# Side-chain swaps in a minibinder against a MarR family regulator

The target is a MarR family winged helix-turn-helix transcriptional regulator from Cypionkella sp.

Target sequence: MSVSKWQGYSAEVSKRLQSGGYSADSATALLNFDAEMFRLMRSIVKGELPAQLMTEMGQGLEFAQFQALTAIMRLQGGIGGRDPQEATVGMVATELNVDPSRASRIVSDLIGAGLVRRDVSQSDGRKSILNLTHSATALLLAFRDLKWAKTMQVFADWTEAEILSFSQLFLRYNDGMRAAYPSRE

Starting binder: DDEDALTDEQMQAAMDFIAEQYKNGESGLTPEEFQFIKNAWDAYKNGEDSGLSDYELEYLILFTFFRILLQ

Predicted starting complex, target first:
């Protein structure tokens, strides 16, 4: 967005917030928070953090390939309160919200990289299942460790009180978001 | 001049997710909300006036994408 278009947007929102009872300082703080959240949303969708960590680890995986690895890990390990299950290309397609042909291409690339192994289900000879190789598991663990090393750098000069307060306020914000945008029943 | 902006491919992926969740009744969007977002994105793709700046359209699609993820 150009600077002039952003300035017009910010001025209008600030006026509405102040009309709603927020001080000028609070309105400015909320607008800055909103802009930072938007920047974070862009970074998440672009996969910038995983890409930087992959580069540091000497890995050339694309974001979609990384997402497929974590999807298989979640399916196999039963993460998120689910029972462990055999991962299929169809389940990966669902997890990534891509069509089956794109999921198949991503999985094929991962097999070629030695990160995924294709097996045949014992219960259905037409059913292909996917397993992470030891190399993929080791890569995901190294990724976790590097990510948490970076996280410790982010918080390195924070006090304990700041970390506890930030964590509690962030949870409070997320609860507010879920209440403001409720799920359908 | 916005170096951080999503590519059209990335925007299409987010929009595809929104559309699939709406189709399955899992998005939490009203028909009016979905139609507004879809019309704006289709206009943008066709080089037509979406009624939104590029920033506003991107914000709308990303906000909607994450709103669905958080429900």
């Amino acid at each position: 967005m150009s600077v002039s278009k952003w300035q017009g947007y910010s001025a209008e929102v600030s006026k509405r917030l102040q009309s709603g009872g927020y001080s000028a300082d609070s309105a400015t703080a909320l607008l800055n928070f909103d802009a930072e959240m938007f920047r974070l949303m862009r970074s998440i969708v672009k996969g910038e953090l995983p890409a930087q960590l992959m580069t540091e680890m000497g890995q050339g995986l694309e974001f979609a390939q990384f997402q497929a690895l974590t999807a298989i890990m979640r399916l196999q390990g039963g993460i998120g309160g689910r029972d462990p299950q055999e991962a299929t290309v169809g389940m990966v397609a669902t997890e990534l919200n891509v069509d089956p042909s794109r999921a198949s291409r991503i999985v094929s690339d991962l097999i070629g990289a030695g990160l995924v192994r294709r097996d045949v289900s014992q219960s259905d000879g037409r059913k292909s299942i996917l397993n992470l190789t030891h190399s993929a598991t080791a890569l995901l663990l190294a990724f976790r460790d590097l990510k948490w090393a970076k996280t410790m750098q982010v918080f390195a000069d924070w006090t304990e009180a700041e970390i506890l307060s930030f964590s509690q306020l962030f949870l409070r914000y997320n609860d507010g978001m879920r209440a403001a945008y409720p799920s359908r029943e | 001049d916005d170096e951080d902006a999503l590519t059209d491919e990335q925007m299409q992926a987010a929009m595809d997710f929104i559309a699939e969740q709406y189709k399955n009744g899992e998005s939490g969007l009203t028909p009016e909300e979905f139609q507004f977002i879809k019309n704006a994105w289709d206009a943008y793709k066709n080089g037509e006036d979406s009624g939104l700046s590029d920033y506003e359209l991107e914000y709308l699609i990303l906000f909607t994408f994450f709103r669905i993820l958080l429900q």

All structures here are computed models of target and binder, and all binding outcomes are predictions drawn from them, not measurements.

## The binder's N-terminal loop and helices 1 and 3

Step 1. Following E3Q, the target is predicted to be bound about as well as by the starting design, which remains the reference. Either side chain at this binder loop position only grazes target K46, so the charge seems to matter little.

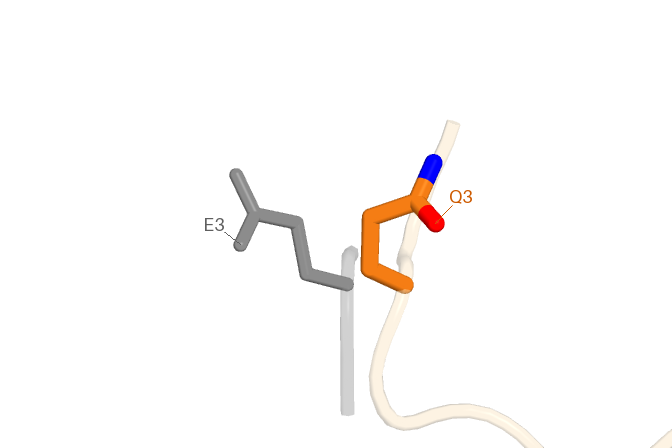
E3Q, with no target residue near enough to draw; close-ups show old side chains in gray, new ones in orange and target residues in blue. The close-ups each come from a single predicted structure, whose polar contacts are dashed; the text counts only contacts that most of the models share.

Step 2. As a result of L6Y+E20Y+F66E+L70E, predicted affinity falls sharply, and no reliable complex emerges. In the reference, binder L6 lies against target R42, V45 and K46, and F66 of helix 3 against target M41, I44 and V45. Burying a charge in that nonpolar patch is a plausible cause, though no swap is isolated.

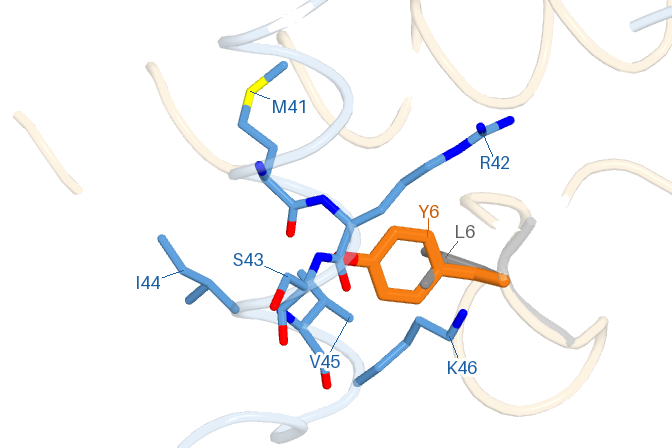
L6Y laid onto the reference pose, beside target R42, V45 and K46.

Step 3. The binder with A5V+E58Q+F65Y should bind far less avidly than the reference, and its placement is uncertain. Binder A5 and F65 have only marginal contacts, whereas E58 rests on target F38 and forms a salt bridge with R42. Neutral glutamine cannot keep that charge pairing, which may contribute.

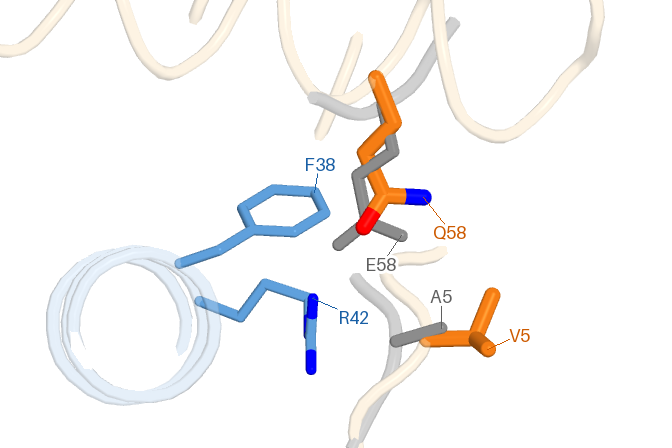
E58Q and A5V near target F38 and R42.

Step 4. Carrying F17S, the binder is expected to attach more firmly, and it becomes the reference. In helix 1, a phenyl ring lying against target N97 gives way to a hydroxyl that hydrogen-bonds to it, probably a better match for this polar loop residue. Elsewhere, binder L70 gains contact with target N174 and M177 and a backbone hydrogen bond to R178, while D2 loses its hydrogen bond to the backbone of target M1.

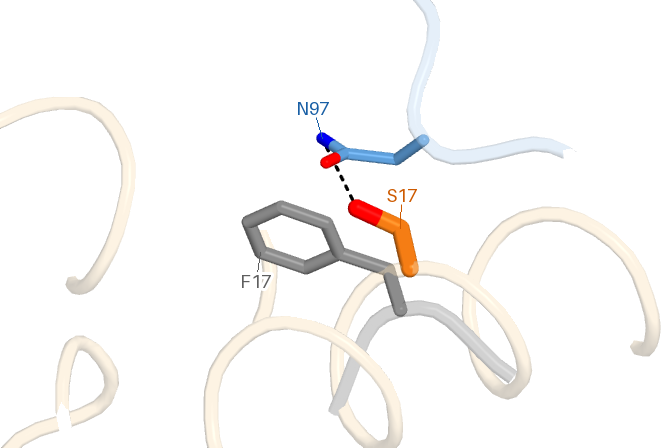
F17S beside target N97.

## Around target F38 and R42

Step 5. Following D4E+L6Q+E58Y, modelled binding is much weaker, with no dependable pose. Binder D4 meets target K46 through a backbone hydrogen bond, which glutamate could in principle keep. Likelier costs are the loss of nonpolar L6 beside target V45 and of the E58 salt bridge to target R42.

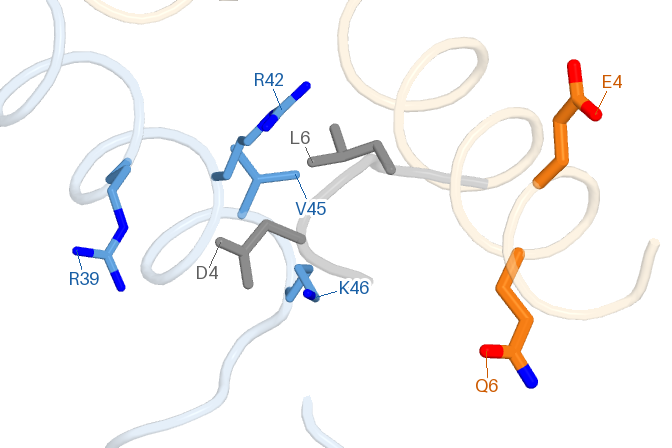
D4E and L6Q laid onto the reference pose, near target R42, V45 and K46.

Step 6. As a result of D2M+E33W+Y59V, computed affinity drops steeply, and the binder finds no convincing position. Methionine cannot reproduce the salt bridge from binder D2 to target R42. Valine lacks the ring and hydroxyl with which Y59 covers target F38 and hydrogen-bonds to D34. Binder E33 only brushes target R184, and the effects cannot be separated.

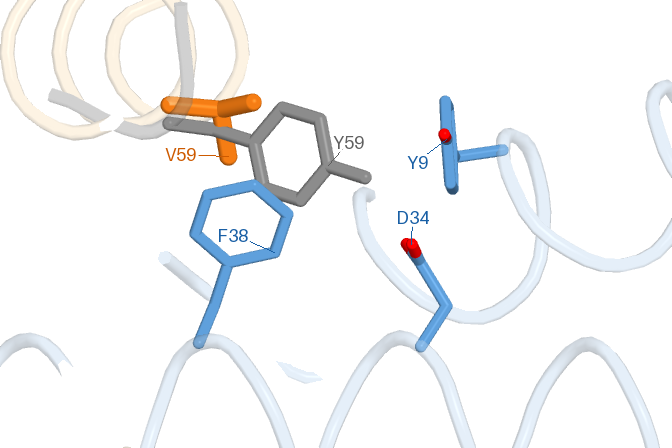
Y59V near target Y9, D34 and F38.

Step 7. The binder with L62F is predicted to bind far less avidly, and the model cannot place it reliably. Binder L62, in helix 3, sits among target F38, M41 and R42. Phenylalanine is also hydrophobic, so its larger, rigid ring is probably the wrong shape for this space.

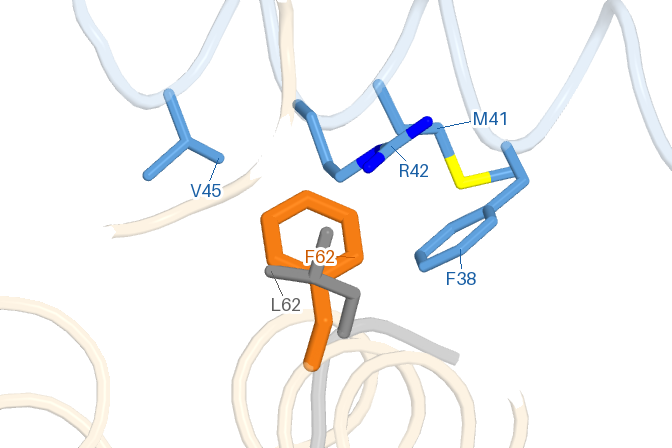
L62F among target F38, M41, R42 and V45.

Step 8. Carrying E3P+E20R+Y55M, the binder should attach more firmly, and all three swaps enter the reference. Binder E20 has no lasting contact, but R20 reaches target N97 and V98 and hydrogen-bonds to the N97 backbone. M55 keeps the tyrosine's contacts with target M1, W6 and F38, while P3 gives up the backbone hydrogen bond that E3 has to target K46 in the preceding reference. Binder L62 also gains target V45. The arginine is an appealing explanation, but it is not tested alone.

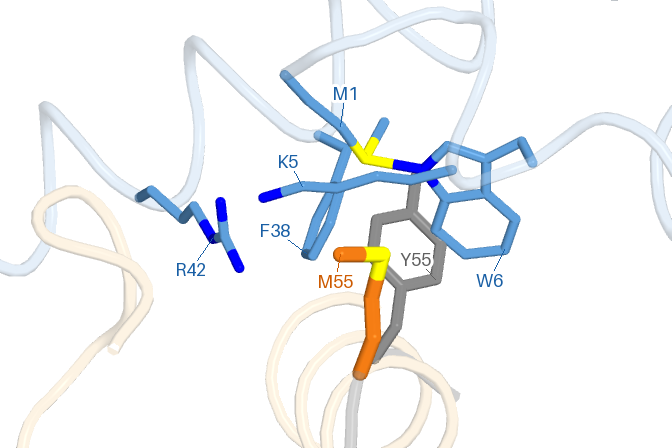
Y55M beside target M1, W6 and F38.

Step 9. Following Y59M, the target is predicted to be bound less well than by the reference. Methionine retains target F38 and adds W6 and Y9, but loses the hydrogen bond to D34, and binder L70 slips from target M177. Extra nonpolar contact apparently does not make up for the tyrosine's hydroxyl.

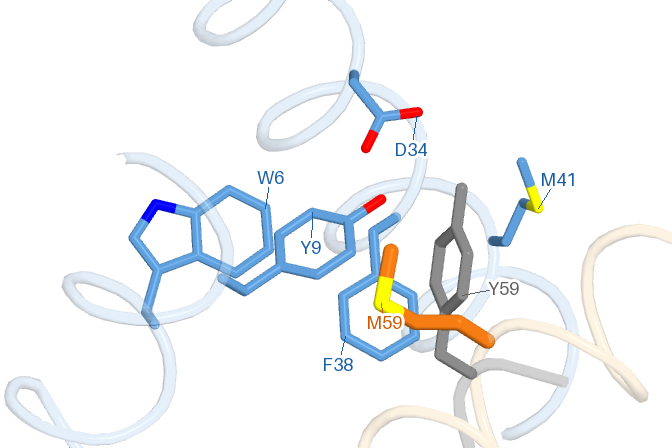
Y59M among target W6, Y9, D34 and F38.

## Target V45 and the C-terminal region

Step 10. As a result of L6V+Q10N+L62P+F65Y, expected affinity decreases greatly, leaving no trustworthy pose. Proline removes the L62 contacts with target F38, M41, R42 and V45 and is likely to distort helix 3. Valine also shortens binder L6 beside target V45, so the cause remains open.

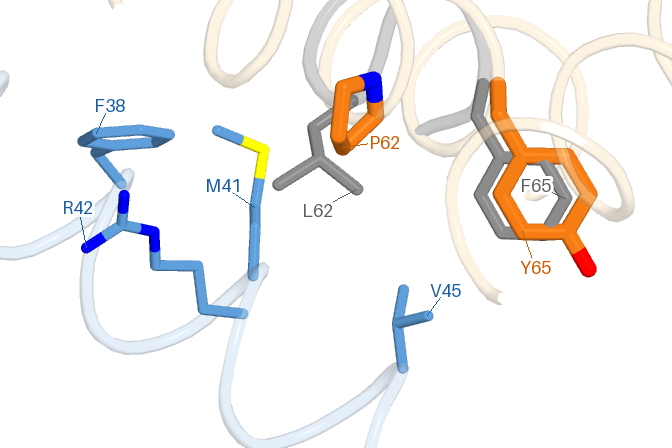
L62P and F65Y laid onto the reference pose, near target F38, M41, R42 and V45.

Step 11. The binder with L6F+F66K+L70I should bind much less avidly, and its docking is unresolved. Lysine brings a charge to the nonpolar site of binder F66, on target M41, I44 and V45. The other swaps keep hydrophobic character but alter shape at two established contacts, and may add to the loss.

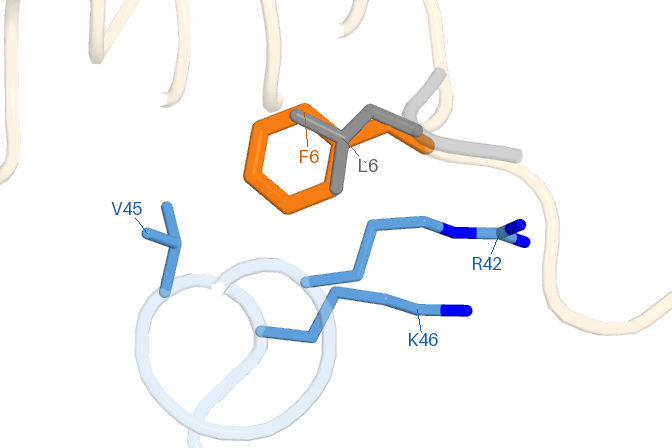
L6F near target R42, V45 and K46.

Step 12. Carrying S17L+R67A+Q71L, the binder is modelled as attaching far less firmly. L17 still touches target N97 but loses the serine's hydrogen bonding, consistent with the preference suggested by F17S. A67 no longer reaches target Y181, L71 moves from target S183 to R178, and binder L70 loses target M177. Either region could account for the decline.

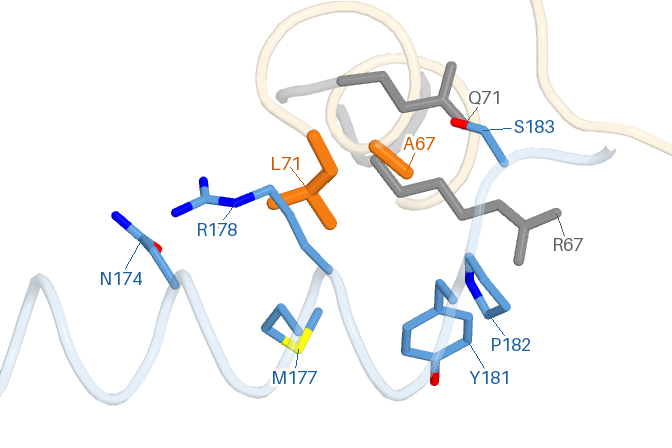
Q71L and R67A near target R178, Y181 and S183.

## Acidic binder residues facing target R42 and K46

Step 13. Following D2E+P3D+Q10A, predicted binding is much poorer. E2 keeps the negative charge but loses the salt bridge to target R42, merely skimming M1 and S2. Binder positions 3 and 10 have faint contacts before and after. Side-chain length may therefore matter at position 2, though that swap is not isolated.

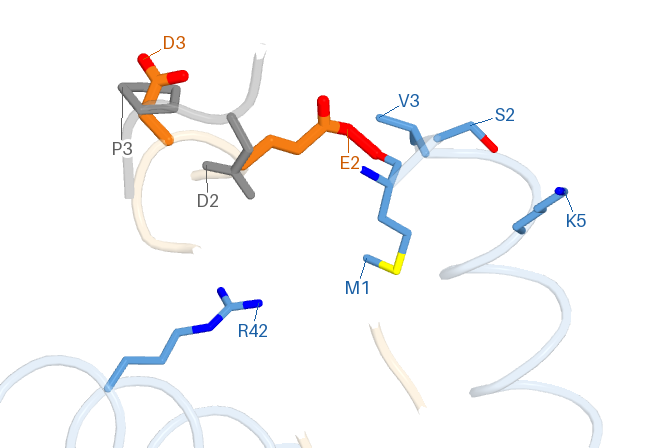
D2E and P3D near target M1, S2 and R42.

Step 14. As a result of D4P+E58L+F65I+F66K, computed affinity falls a long way, and no well-defined complex forms. Leucine cannot make the E58 salt bridge to target R42, and lysine again replaces the ring facing target M41, I44 and V45. Both are plausible costs, entangled here with the other swaps.

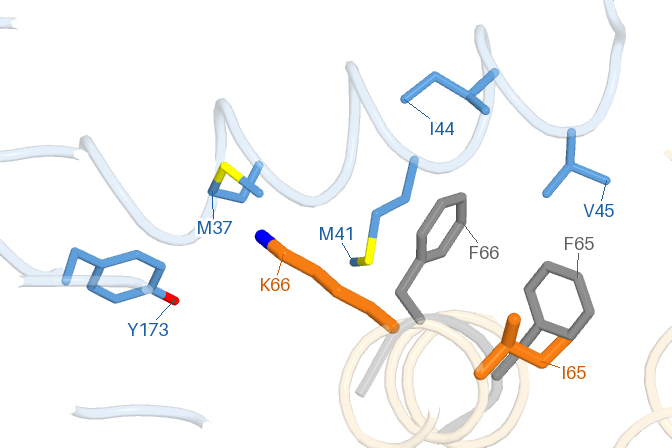
F66K and F65I laid onto the reference pose, near target M41, I44 and V45.

Step 15. The binder with D2T is expected to bind less avidly than the reference. The salt bridge to target R42 disappears, and threonine finds no stable partner. This single swap supports a real contribution from the aspartate.

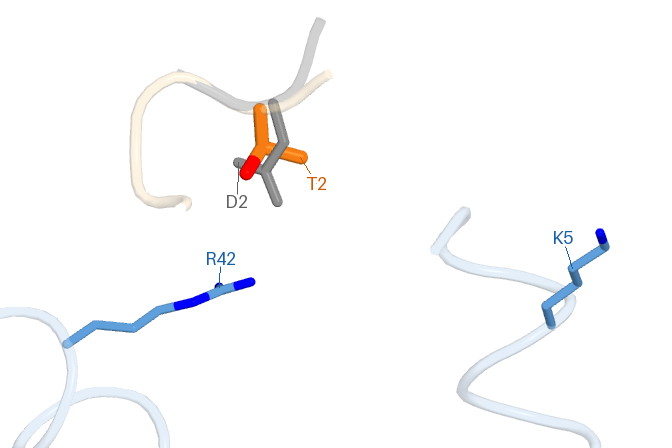
D2T near target K5 and R42.

Step 16. Carrying P3Y+D4F+L6M+Q71L, the binder should attach far less firmly, with no credible pose. Bulky rings enter the loop where binder D4 hydrogen-bonds through its backbone to target K46, and the L6 contact with target V45 and K46 is altered. Leucine also replaces binder Q71 beside target S183. The available contacts do not single out a cause.

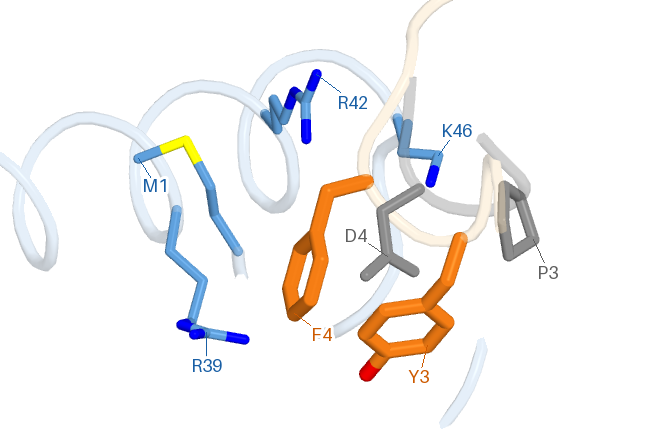
P3Y and D4F laid onto the reference pose, near target R42 and K46.

## Binder helices 1 and 3 beside target V45

Step 17. Following A14V+Q21F+E26D+F65Y, the target is predicted to be bound better, and this variant becomes the reference. V14 reaches target V45, which alanine does not, and F21 lies against target N97, which glutamine only grazes. Y65 keeps its contact with target V45, binder L62 loses its own, and position 26 stays clear of the target. The added surface contact may explain the gain, although no swap can be credited alone. F65Y is evidently tolerated here, which points to its companions in steps 3 and 10.

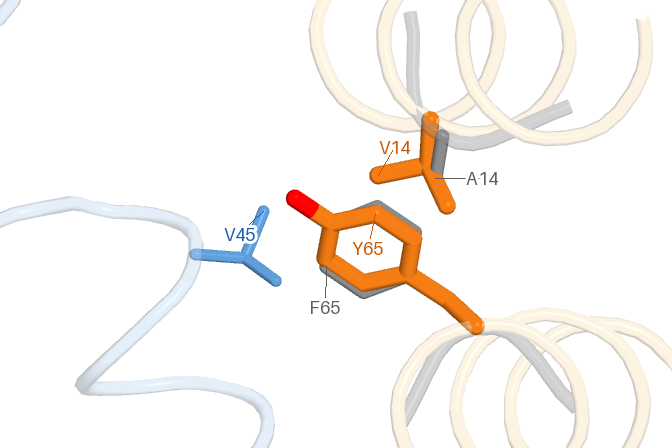
F65Y and A14V beside target V45.

Step 18. As a result of L62A, predicted affinity decreases sharply. Alanine scarcely reaches target F38 and M41 and loses R42. Binder F66 shifts from target I44 and V45 toward M37, and L70 loses its close contact with target R178. Together with L62F, this suggests that the site needs a side chain of about leucine's size to seat helix 3.

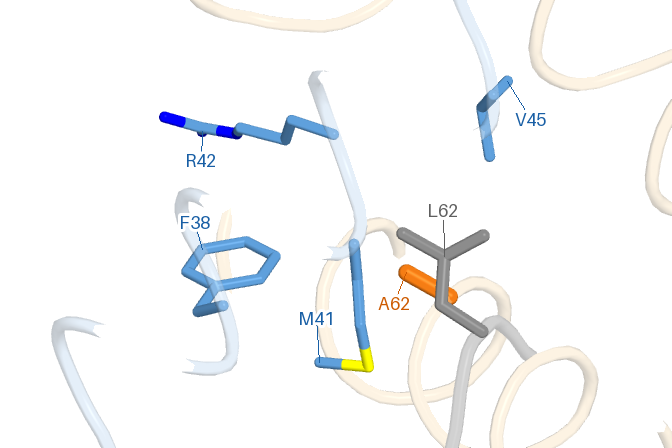
L62A among target F38, M41, R42 and V45.

## What the target wants from a binder

The best design is the reference from step 17, carrying E3P+A14V+F17S+E20R+Q21F+Y55M+E26D+F65Y. It is predicted to bind far better than the starting design, with a confidently modelled interface.

Final binder: DDPDALTDEQMQAVMDSIARFYKNGDSGLTPEEFQFIKNAWDAYKNGEDSGLSDMELEYLILFTYFRILLQ

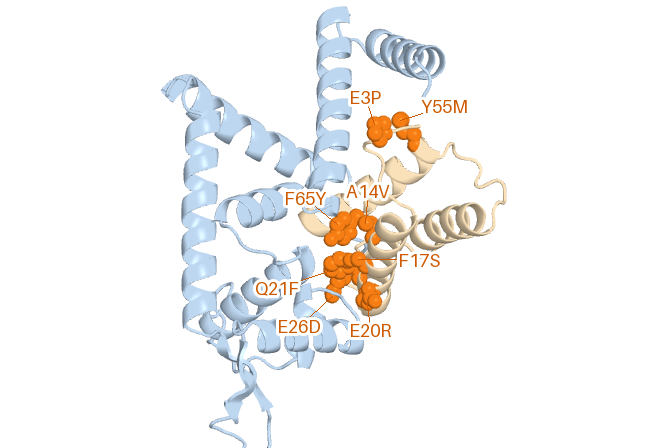
The final complex, with the target in pale blue, the binder in pale orange and side chains that differ from the start as orange spheres.

The predictions favor a closely fitted hydrophobic face against target F38, M41, I44 and V45. Binder L62 is central, flanked by L6, V14, M55, Y65 and F66. Binder F63, R67 and L70 extend the interface over target M177, R178 and Y181.

Around this face, they favor well-placed polar partners: binder D2 and E58 for target R42, and the Y59 hydroxyl for target D34. At target N97, a small hydrogen-bonding serine suits position 17. The final model also has F21 against that residue, and R20 bonding to its backbone and forming a salt bridge with target D99.

Single swaps argue against enlarging or shrinking L62, and against giving up the D2 charge or the Y59 hydrogen bond. Charge at position 66 and replacement of L6 or E58 also look unfavorable, but that evidence comes only from combined swaps.